Target, the chaperone protein PapD from Achromobacter pulmonis: MVRSGESPRGPRPRTKLFLRPAELAARGEAVPEQTLQARTDGHTLTLKNASPYYVTVLWLGTDRKQRLPGFDTPVMLAPRSEQTLKAVLPASAGQLMLGNVDDYGGLRMNRYRCEAGLCVFQERTGD

Starting design, a 64-residue minibinder: MVLIDLKNKQAAIELEDPTEKELEKVAIKVIKELGFKVYKKAVRKYVKLAVKNPGIGIIFPLKN

The predicted pose of the binder on its target:
């Protein structure tokens, strides 16, 4: 008898195509991830997207090795919105690593500095 | 799933294991609904990129 009802299989990869006006996609180097803010109360993580772009978040972790507990599938942040996730950022974390999609479909990794439960963009890291 | 934002003239298409033809058909329909001209060579290019790179979001810049 197999007990696998809660087995957390990673989500099957889905094919994603984002359609954007070329003017909007190219404007200001299209770095909406640099305006993202993350806020945590130690139990949930709220991401705020103040940009006019959809932002797809592919990675959330305190590093590049392990995803945050509760972050099992990519999240798509609507323009000018907030979304609260079940992902758990430890209160002791001094950084958040966030990976998003760039204009060419590649993964862009970013480091956010976290203080008192608020994480703000610090720097783009290498792929 | 297809999410359309007519106010900002953008959309997100997310499908499970589509063929290139299936994704192309959806993309053409969405491009027209957003009010952009369909450039078939560009559509085929980005559709192929998206199908070849599942799990990664491909950005298709639209021109009118």
């Amino acid at each position: 008898m197999v007990r696998s009802g809660e087995s957390p299989r990673g989500p099957r990869p889905r094919t994603k195509l984002f359609l954007r006006p070329a003017e909007l996609a190219a404007r200001g180097e299209a770095v909406p991830e640099q305006t993202l803010q993350a806020r945590t109360d130690g139990h949930t993580l709220t991401l705020k997207n103040a940009s006019p772009y959809y932002v797809t978040v592919l990675w959330l972790g305190t590093d590049r090795k392990q995803r945050l507990p509760g972050f099992d599938t990519p999240v798509m942040l609507a323009p000018r919105s907030e979304q609260t996730l079940k992902a758990v950022l430890p209160a002791s974390a001094g950084q958040l690593m966030l990976g998003n999609v760039d204009d060419y479909g590649g993964l862009r990794m970013n480091r956010y500095r976290c203080e008192a439960g608020l994480c703000v963009f610090q720097e783009r890291t290498g792929d | 799933m297809v999410l359309i934002d007519l106010k900002n003239k953008q959309a997100a298409i997310e499908l499970e294991d589509p063929t290139e033809k299936e994704l192309e058909k959806v993309a053409i329909k969405v491009i027209k609904e957003l009010g952009f001209k369909v450039y078939k060579k560009a559509v085929r290019k980005y559709v192929k990129l998206a199908v070849k790179n599942p799990g990664i979001g491909i950005i298709f810049p639209l021109k009118n």

The site centered on a target strand running from Thr15 to Pro21. The binder's second strand (residues 10–15) and third strand (58–62) both formed backbone hydrogen bonds with this segment, while its helices reached target Leu17 and Leu19. All structures and outcomes here were computed, so every effect on binding is a prediction rather than a measurement. Each design was made by editing the binder's best sequence so far, called the parent, and was compared with it.

Design 1, Ile56Val, was predicted to be harmless, scoring about level with the parent. In a binder loop, Ile56 had rested against target Gly105, whereas valine, one carbon shorter, only grazed Gly105 and Lys16. That contact apparently contributed little. The parent was unchanged.

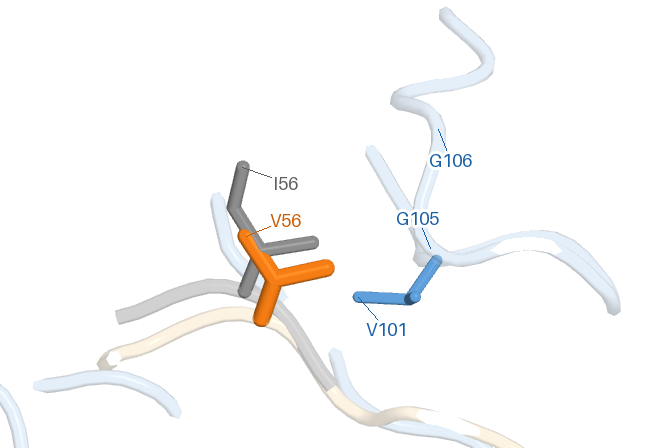
Ile56Val near target Val101, Gly105 and Gly106, with the old side chain in gray, the new one in orange and target residues in blue. Here and below, any dashes link polar atoms that lie close in one sampled model; some don't hold up in repeat predictions, and the text doesn't count them.

Design 2, Glu16Asp, made no appreciable difference to the prediction. Glu16, in the loop after the binder's second strand, had formed salt bridges with target Arg12 and Arg14. Aspartate kept the charge but hardly reached either, which suggested that these salt bridges were dispensable. The edit was not kept.

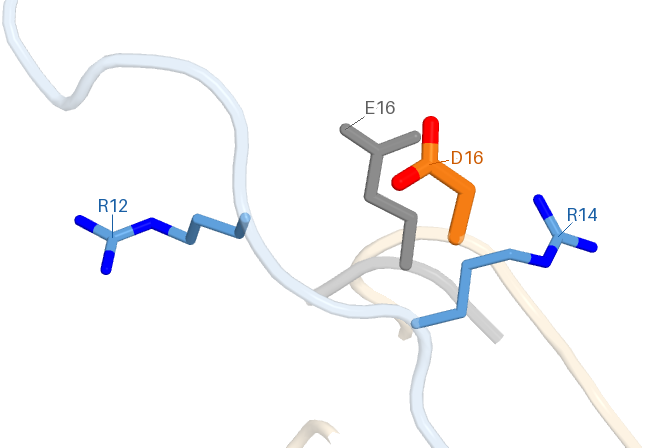
Glu16Asp beside target Arg12 and Arg14.

Design 3, Ile59Leu, was predicted to be helpful. On the binder's third strand, isoleucine had lain against target Phe18, Arg20 and Asp103; leucine kept Phe18 and Arg20 and met Val101 in place of Asp103. Branching farther from the backbone may have fitted it better to the aromatic ring and the arginine's aliphatic stem. Elsewhere, binder Gln10 gained target Tyr53, and binder Ile31 took over from Ala11 and Val30 against target Leu19. This design became the parent.

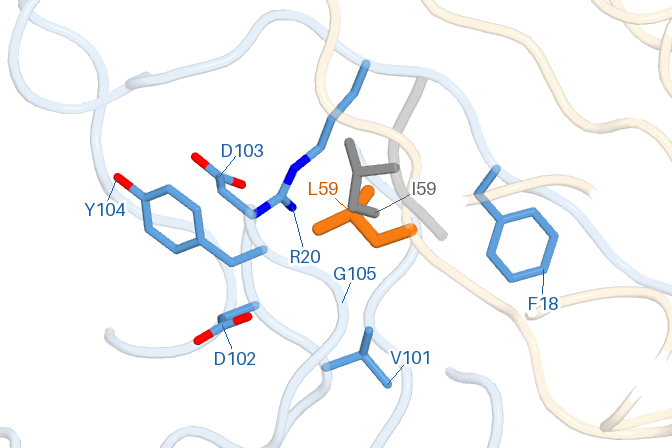
Ile59Leu among target Phe18, Arg20, Val101 and Asp103.

Design 4, Asn8Val, scored below the parent. Asn8, in the loop before the binder's second strand, had leaned on target Tyr53. Valine only brushed target Pro21, Leu24 and Pro79, and binder Gln10 also lost Tyr53. A branched, nonpolar residue may have suited this turn less well than asparagine, which readily adopts turn conformations.

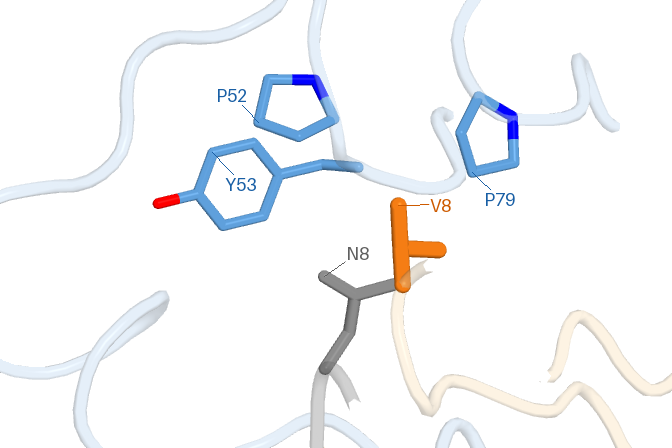
Asn8Val with target Pro52, Tyr53 and Pro79.

Design 5, Gly57Glu, was predicted to be harmful. The glycine, just before the binder's third strand, had hydrogen-bonded to target Thr56 through its backbone. Glutamate also bonded to Thr56 and added contacts with target Lys16 and Phe18. These gains did not explain the result, although crowding or partial burial of a charge could have outweighed them.

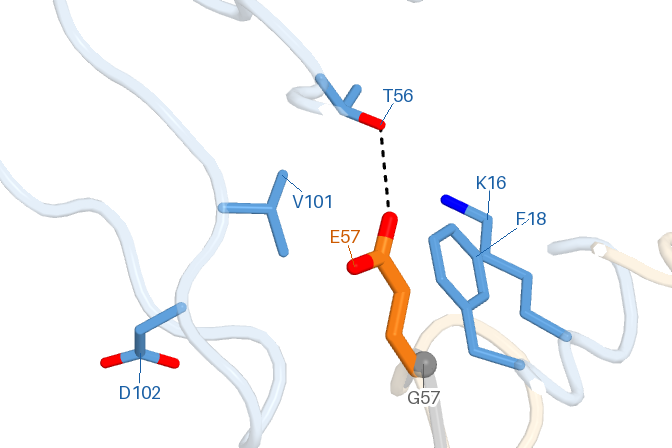
Gly57Glu near target Lys16, Phe18 and Thr56, with the old binder laid onto the new pose.

Design 6, Leu23Pro, fell below the parent. From the binder's first helix, Leu23 had covered target Leu17, while proline touched target Thr15 instead. Loss of that hydrophobic pairing was a plausible cause, as was strain from placing proline, which lacks an amide hydrogen, in a helix.

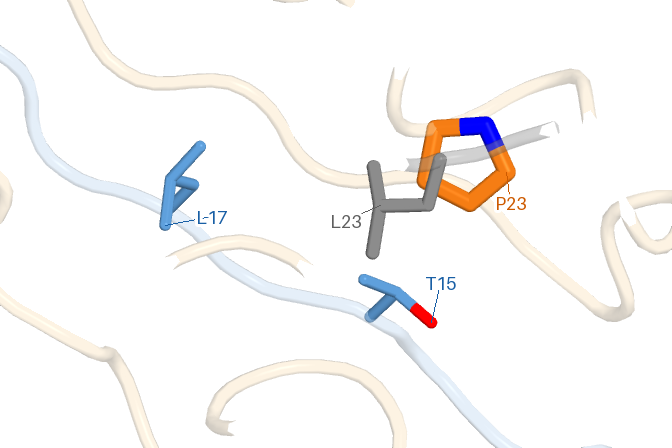
Leu23Pro beside target Thr15 and Leu17.

Design 7, Ala11Met, was predicted to be very harmful. Ala11, on the binder's second strand, had shared backbone hydrogen bonding with target Leu19. With methionine, the complex could not be modeled reliably, so its contacts were unknown. A long side chain may not have fitted where the strands came together.

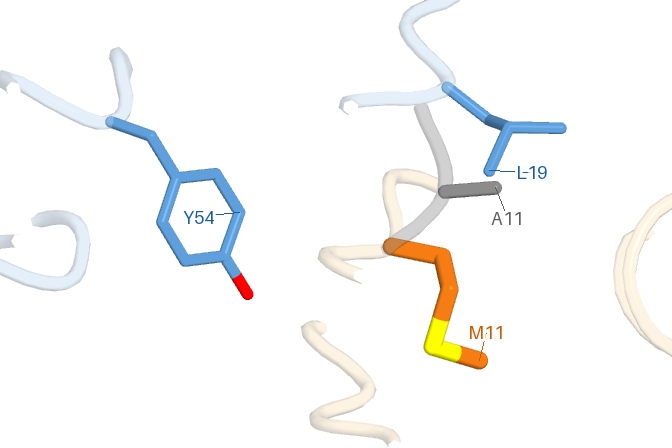
Ala11Met with target Leu19 and Tyr54.

Design 8, Ala27Thr + Pro61Ile, scored below the parent. In the binder's first helix, threonine settled against target Leu17, which alanine had only skimmed. On the third strand, isoleucine kept proline's contact with target Ala22 but not that with Asp103. Binder Gln10 also lost target Arg20 and Tyr53, and binder Ile13 lost target Leu19. The cost could not be assigned to either edit.

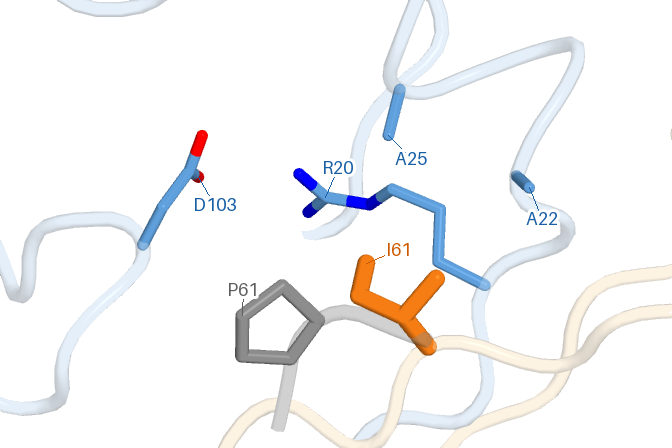
Pro61Ile, one edit of the pair, near target Arg20, Ala22 and Asp103.

Design 9, Leu59Phe, was predicted to be harmful. Phenylalanine retained leucine's contacts with target Phe18, Arg20 and Val101 and extended to Tyr54. Since touching more of the target brought no benefit, the rigid ring was probably a poorer fit to this surface than leucine.

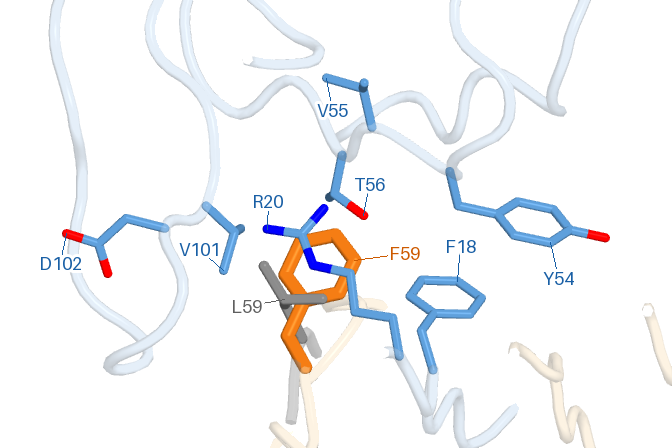
Leu59Phe among target Phe18, Arg20, Tyr54 and Val101.

Design 10, Ala11Val, ranked below the parent. The backbone pairing with target Leu19 survived, while neighboring binder Gln10 gained a hydrogen bond to target Arg20 and lost Tyr53. Together with the methionine result, this suggested limited room at binder position 11, with the smaller enlargement costing less.

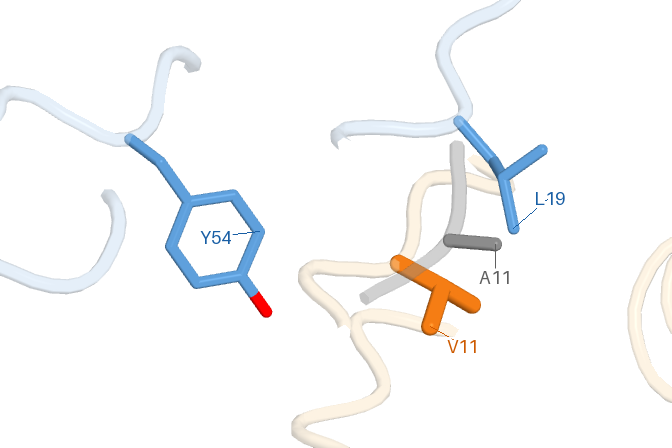
Ala11Val with target Leu19 and Tyr54.

Design 11, Glu16Asp, now in a parent carrying Leu59, was predicted to be helpful. Here binder Glu16 had only marginal contact with target Arg12 and Arg14, and aspartate retained just a faint touch on Arg14. The contacts explained neither the gain nor the difference from design 2. The edit was carried forward into the new parent.

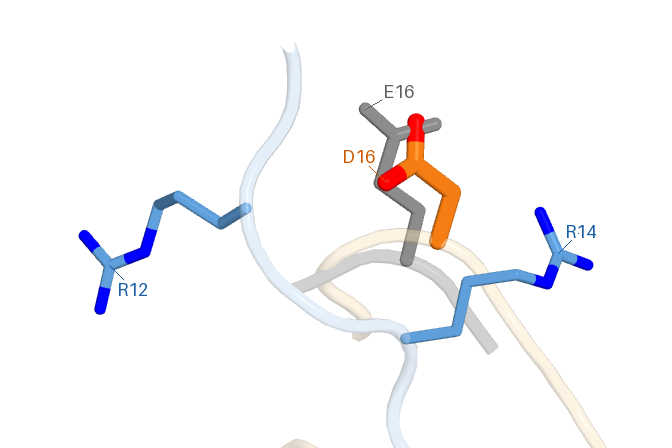
Glu16Asp in the Leu59 background, beside target Arg12 and Arg14.

Design 12, Asp5Thr + Leu59Asn, scored far below the parent. On the binder's first strand, Asp5 had scarcely reached target Pro52, and threonine made no lasting contact. Leu59, which in this parent lay against target Phe18, Arg20, Asp102 and Asp103, gave way to an asparagine touching only Arg20. Binder Asn8 and Gln10 also left target Tyr53. Removing nonpolar cover from Phe18 was a plausible cause, but neither edit was tested alone.

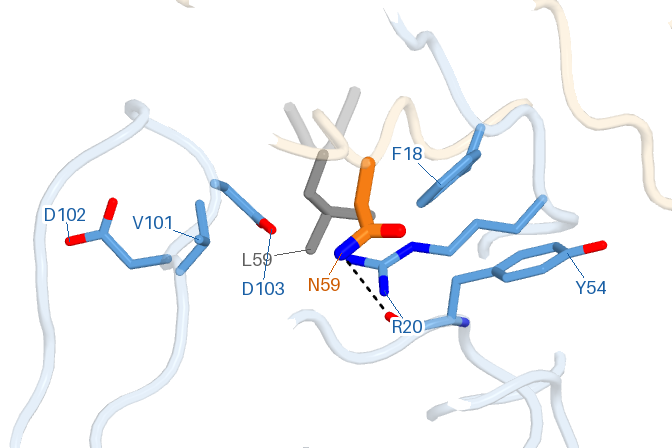
Leu59Asn, one edit of the pair, near target Phe18, Arg20, Asp102 and Asp103.

Design 13, Glu14Asp, was predicted to be strongly harmful. On the binder's second strand, aspartate preserved glutamate's backbone hydrogen bond and salt bridge to target Arg14, as well as its contact with Lys16, and nestled against Arg14. Farther away, binder Asn8 lost target Pro52 and Tyr53, while binder Ile56 gained target Leu58. The local contacts offered no explanation for so large a drop.

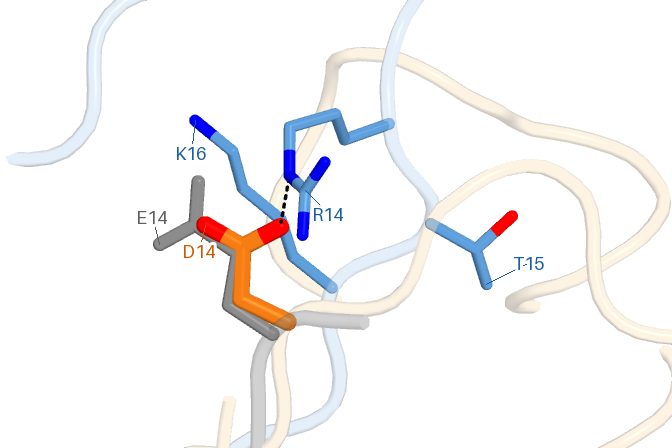
Glu14Asp beside target Arg14, Thr15 and Lys16.

Design 14, Leu15Trp + Leu59Val, ranked well below the parent. Tryptophan, at the end of the binder's second strand, kept the backbone pairing with target Thr15 but added no contact. Valine kept target Phe18, Arg20 and Asp103 and lost Asp102, and binder Asn8 and Gln10 again left target Tyr53. Either the bulky indole or the shorter side chain at position 59 could have been responsible.

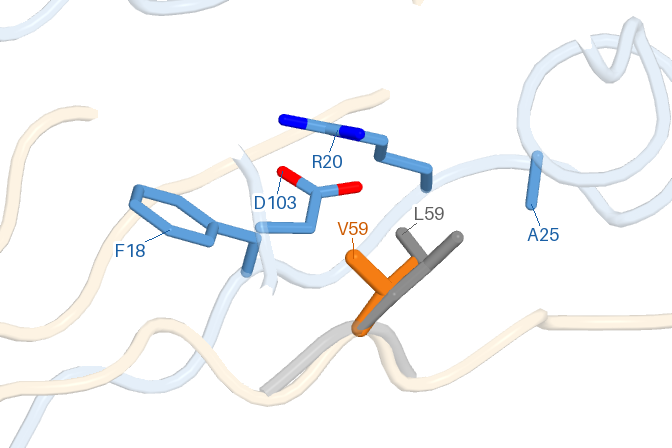
Leu59Val, one edit of the pair, near target Phe18, Arg20 and Asp103, with the old binder laid onto the new pose.

Design 15, Gln10Val + Glu14Asp, scored far above the parent. Binder Gln10 had touched target Arg20 and Tyr53 and hydrogen-bonded to the backbone of Pro52. Valine gave up Arg20 and that bond and sat against Tyr53 and Tyr54, while binder Asp14 formed salt bridges with both target Arg14 and Lys16. Because this design differed from design 13 only at position 10, valine accounted for the reversal when Asp14 was present, perhaps by offering the tyrosines a compact nonpolar partner that also favors strands. Whether Asp14 itself helped remained unknown, as Val10 was never tried with Glu14. Both edits were carried forward.

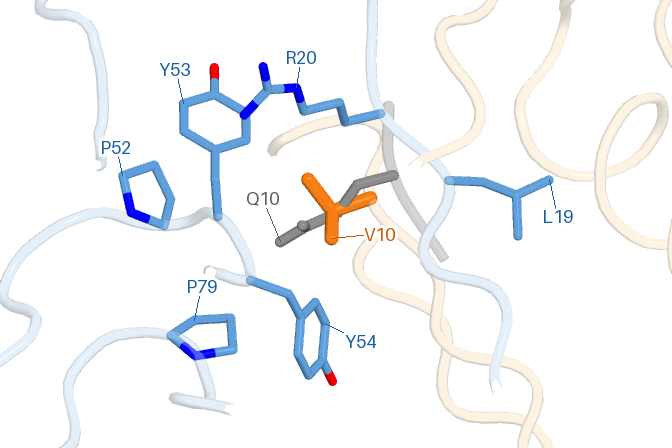
Gln10Val, one edit of the pair, near target Arg20, Pro52, Tyr53 and Tyr54.

Design 16, Pro61Thr, was predicted to be severely harmful. Binder Pro61 had rested against target Ala22 and Asp103, and with threonine no dependable arrangement of the complex emerged. Proline's ring may have held the third strand in a shape suited to pairing, an inference also consistent with design 8. The parent was retained.

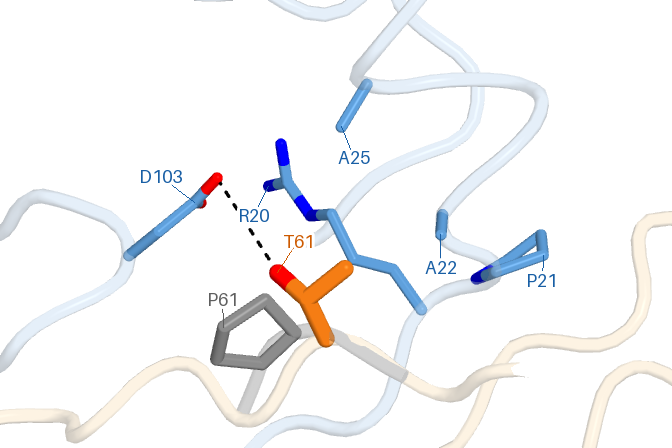
Pro61Thr near target Arg20, Ala22 and Asp103.

The best overall was design 15, carrying Gln10Val + Glu14Asp + Glu16Asp + Ile59Leu. It scored far above the starting design, and its interface was predicted with confidence.

Final sequence: MVLIDLKNKVAAIDLDDPTEKELEKVAIKVIKELGFKVYKKAVRKYVKLAVKNPGIGILFPLKN

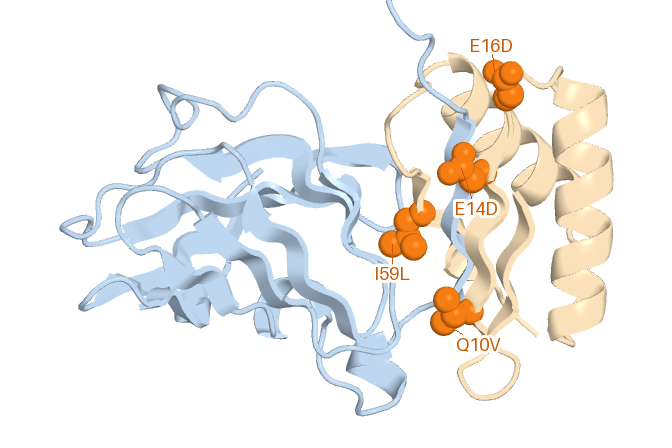
The whole final complex, with the target in pale blue, the binder in pale orange and the side chains that differ from the start as orange spheres.

Overall, the predictions favored a binder that paired with the target segment from Thr15 to Ala22, through the backbones of binder Ala11, Ile13 and Leu15 on one strand and Ile58, Phe60 and Leu62 on the other. Nonpolar side chains, including binder Ile13, Ile31, Ile58, Phe60 and Leu62, covered target Leu17 and Leu19, although these residues were never varied.

Among the edited binder positions, the predictions preferred leucine at 59 against target Phe18 and Arg20, valine at 10 against target Tyr53 and Tyr54, a small alanine at 11 and proline at 61. Only acidic residues were tried at 14 and 16, near the target's basic patch of Arg12, Arg14 and Lys16. There, aspartate at 14 fared well only alongside Val10, and aspartate at 16 helped only in the Leu59 background. The predictions disfavored larger residues at 11, phenylalanine at 59, threonine at 61, glutamate in place of Gly57, valine in place of Asn8 and proline in place of helical Leu23. Added contacts alone did not make a design better, and side-chain fit around the paired strands appeared to matter more.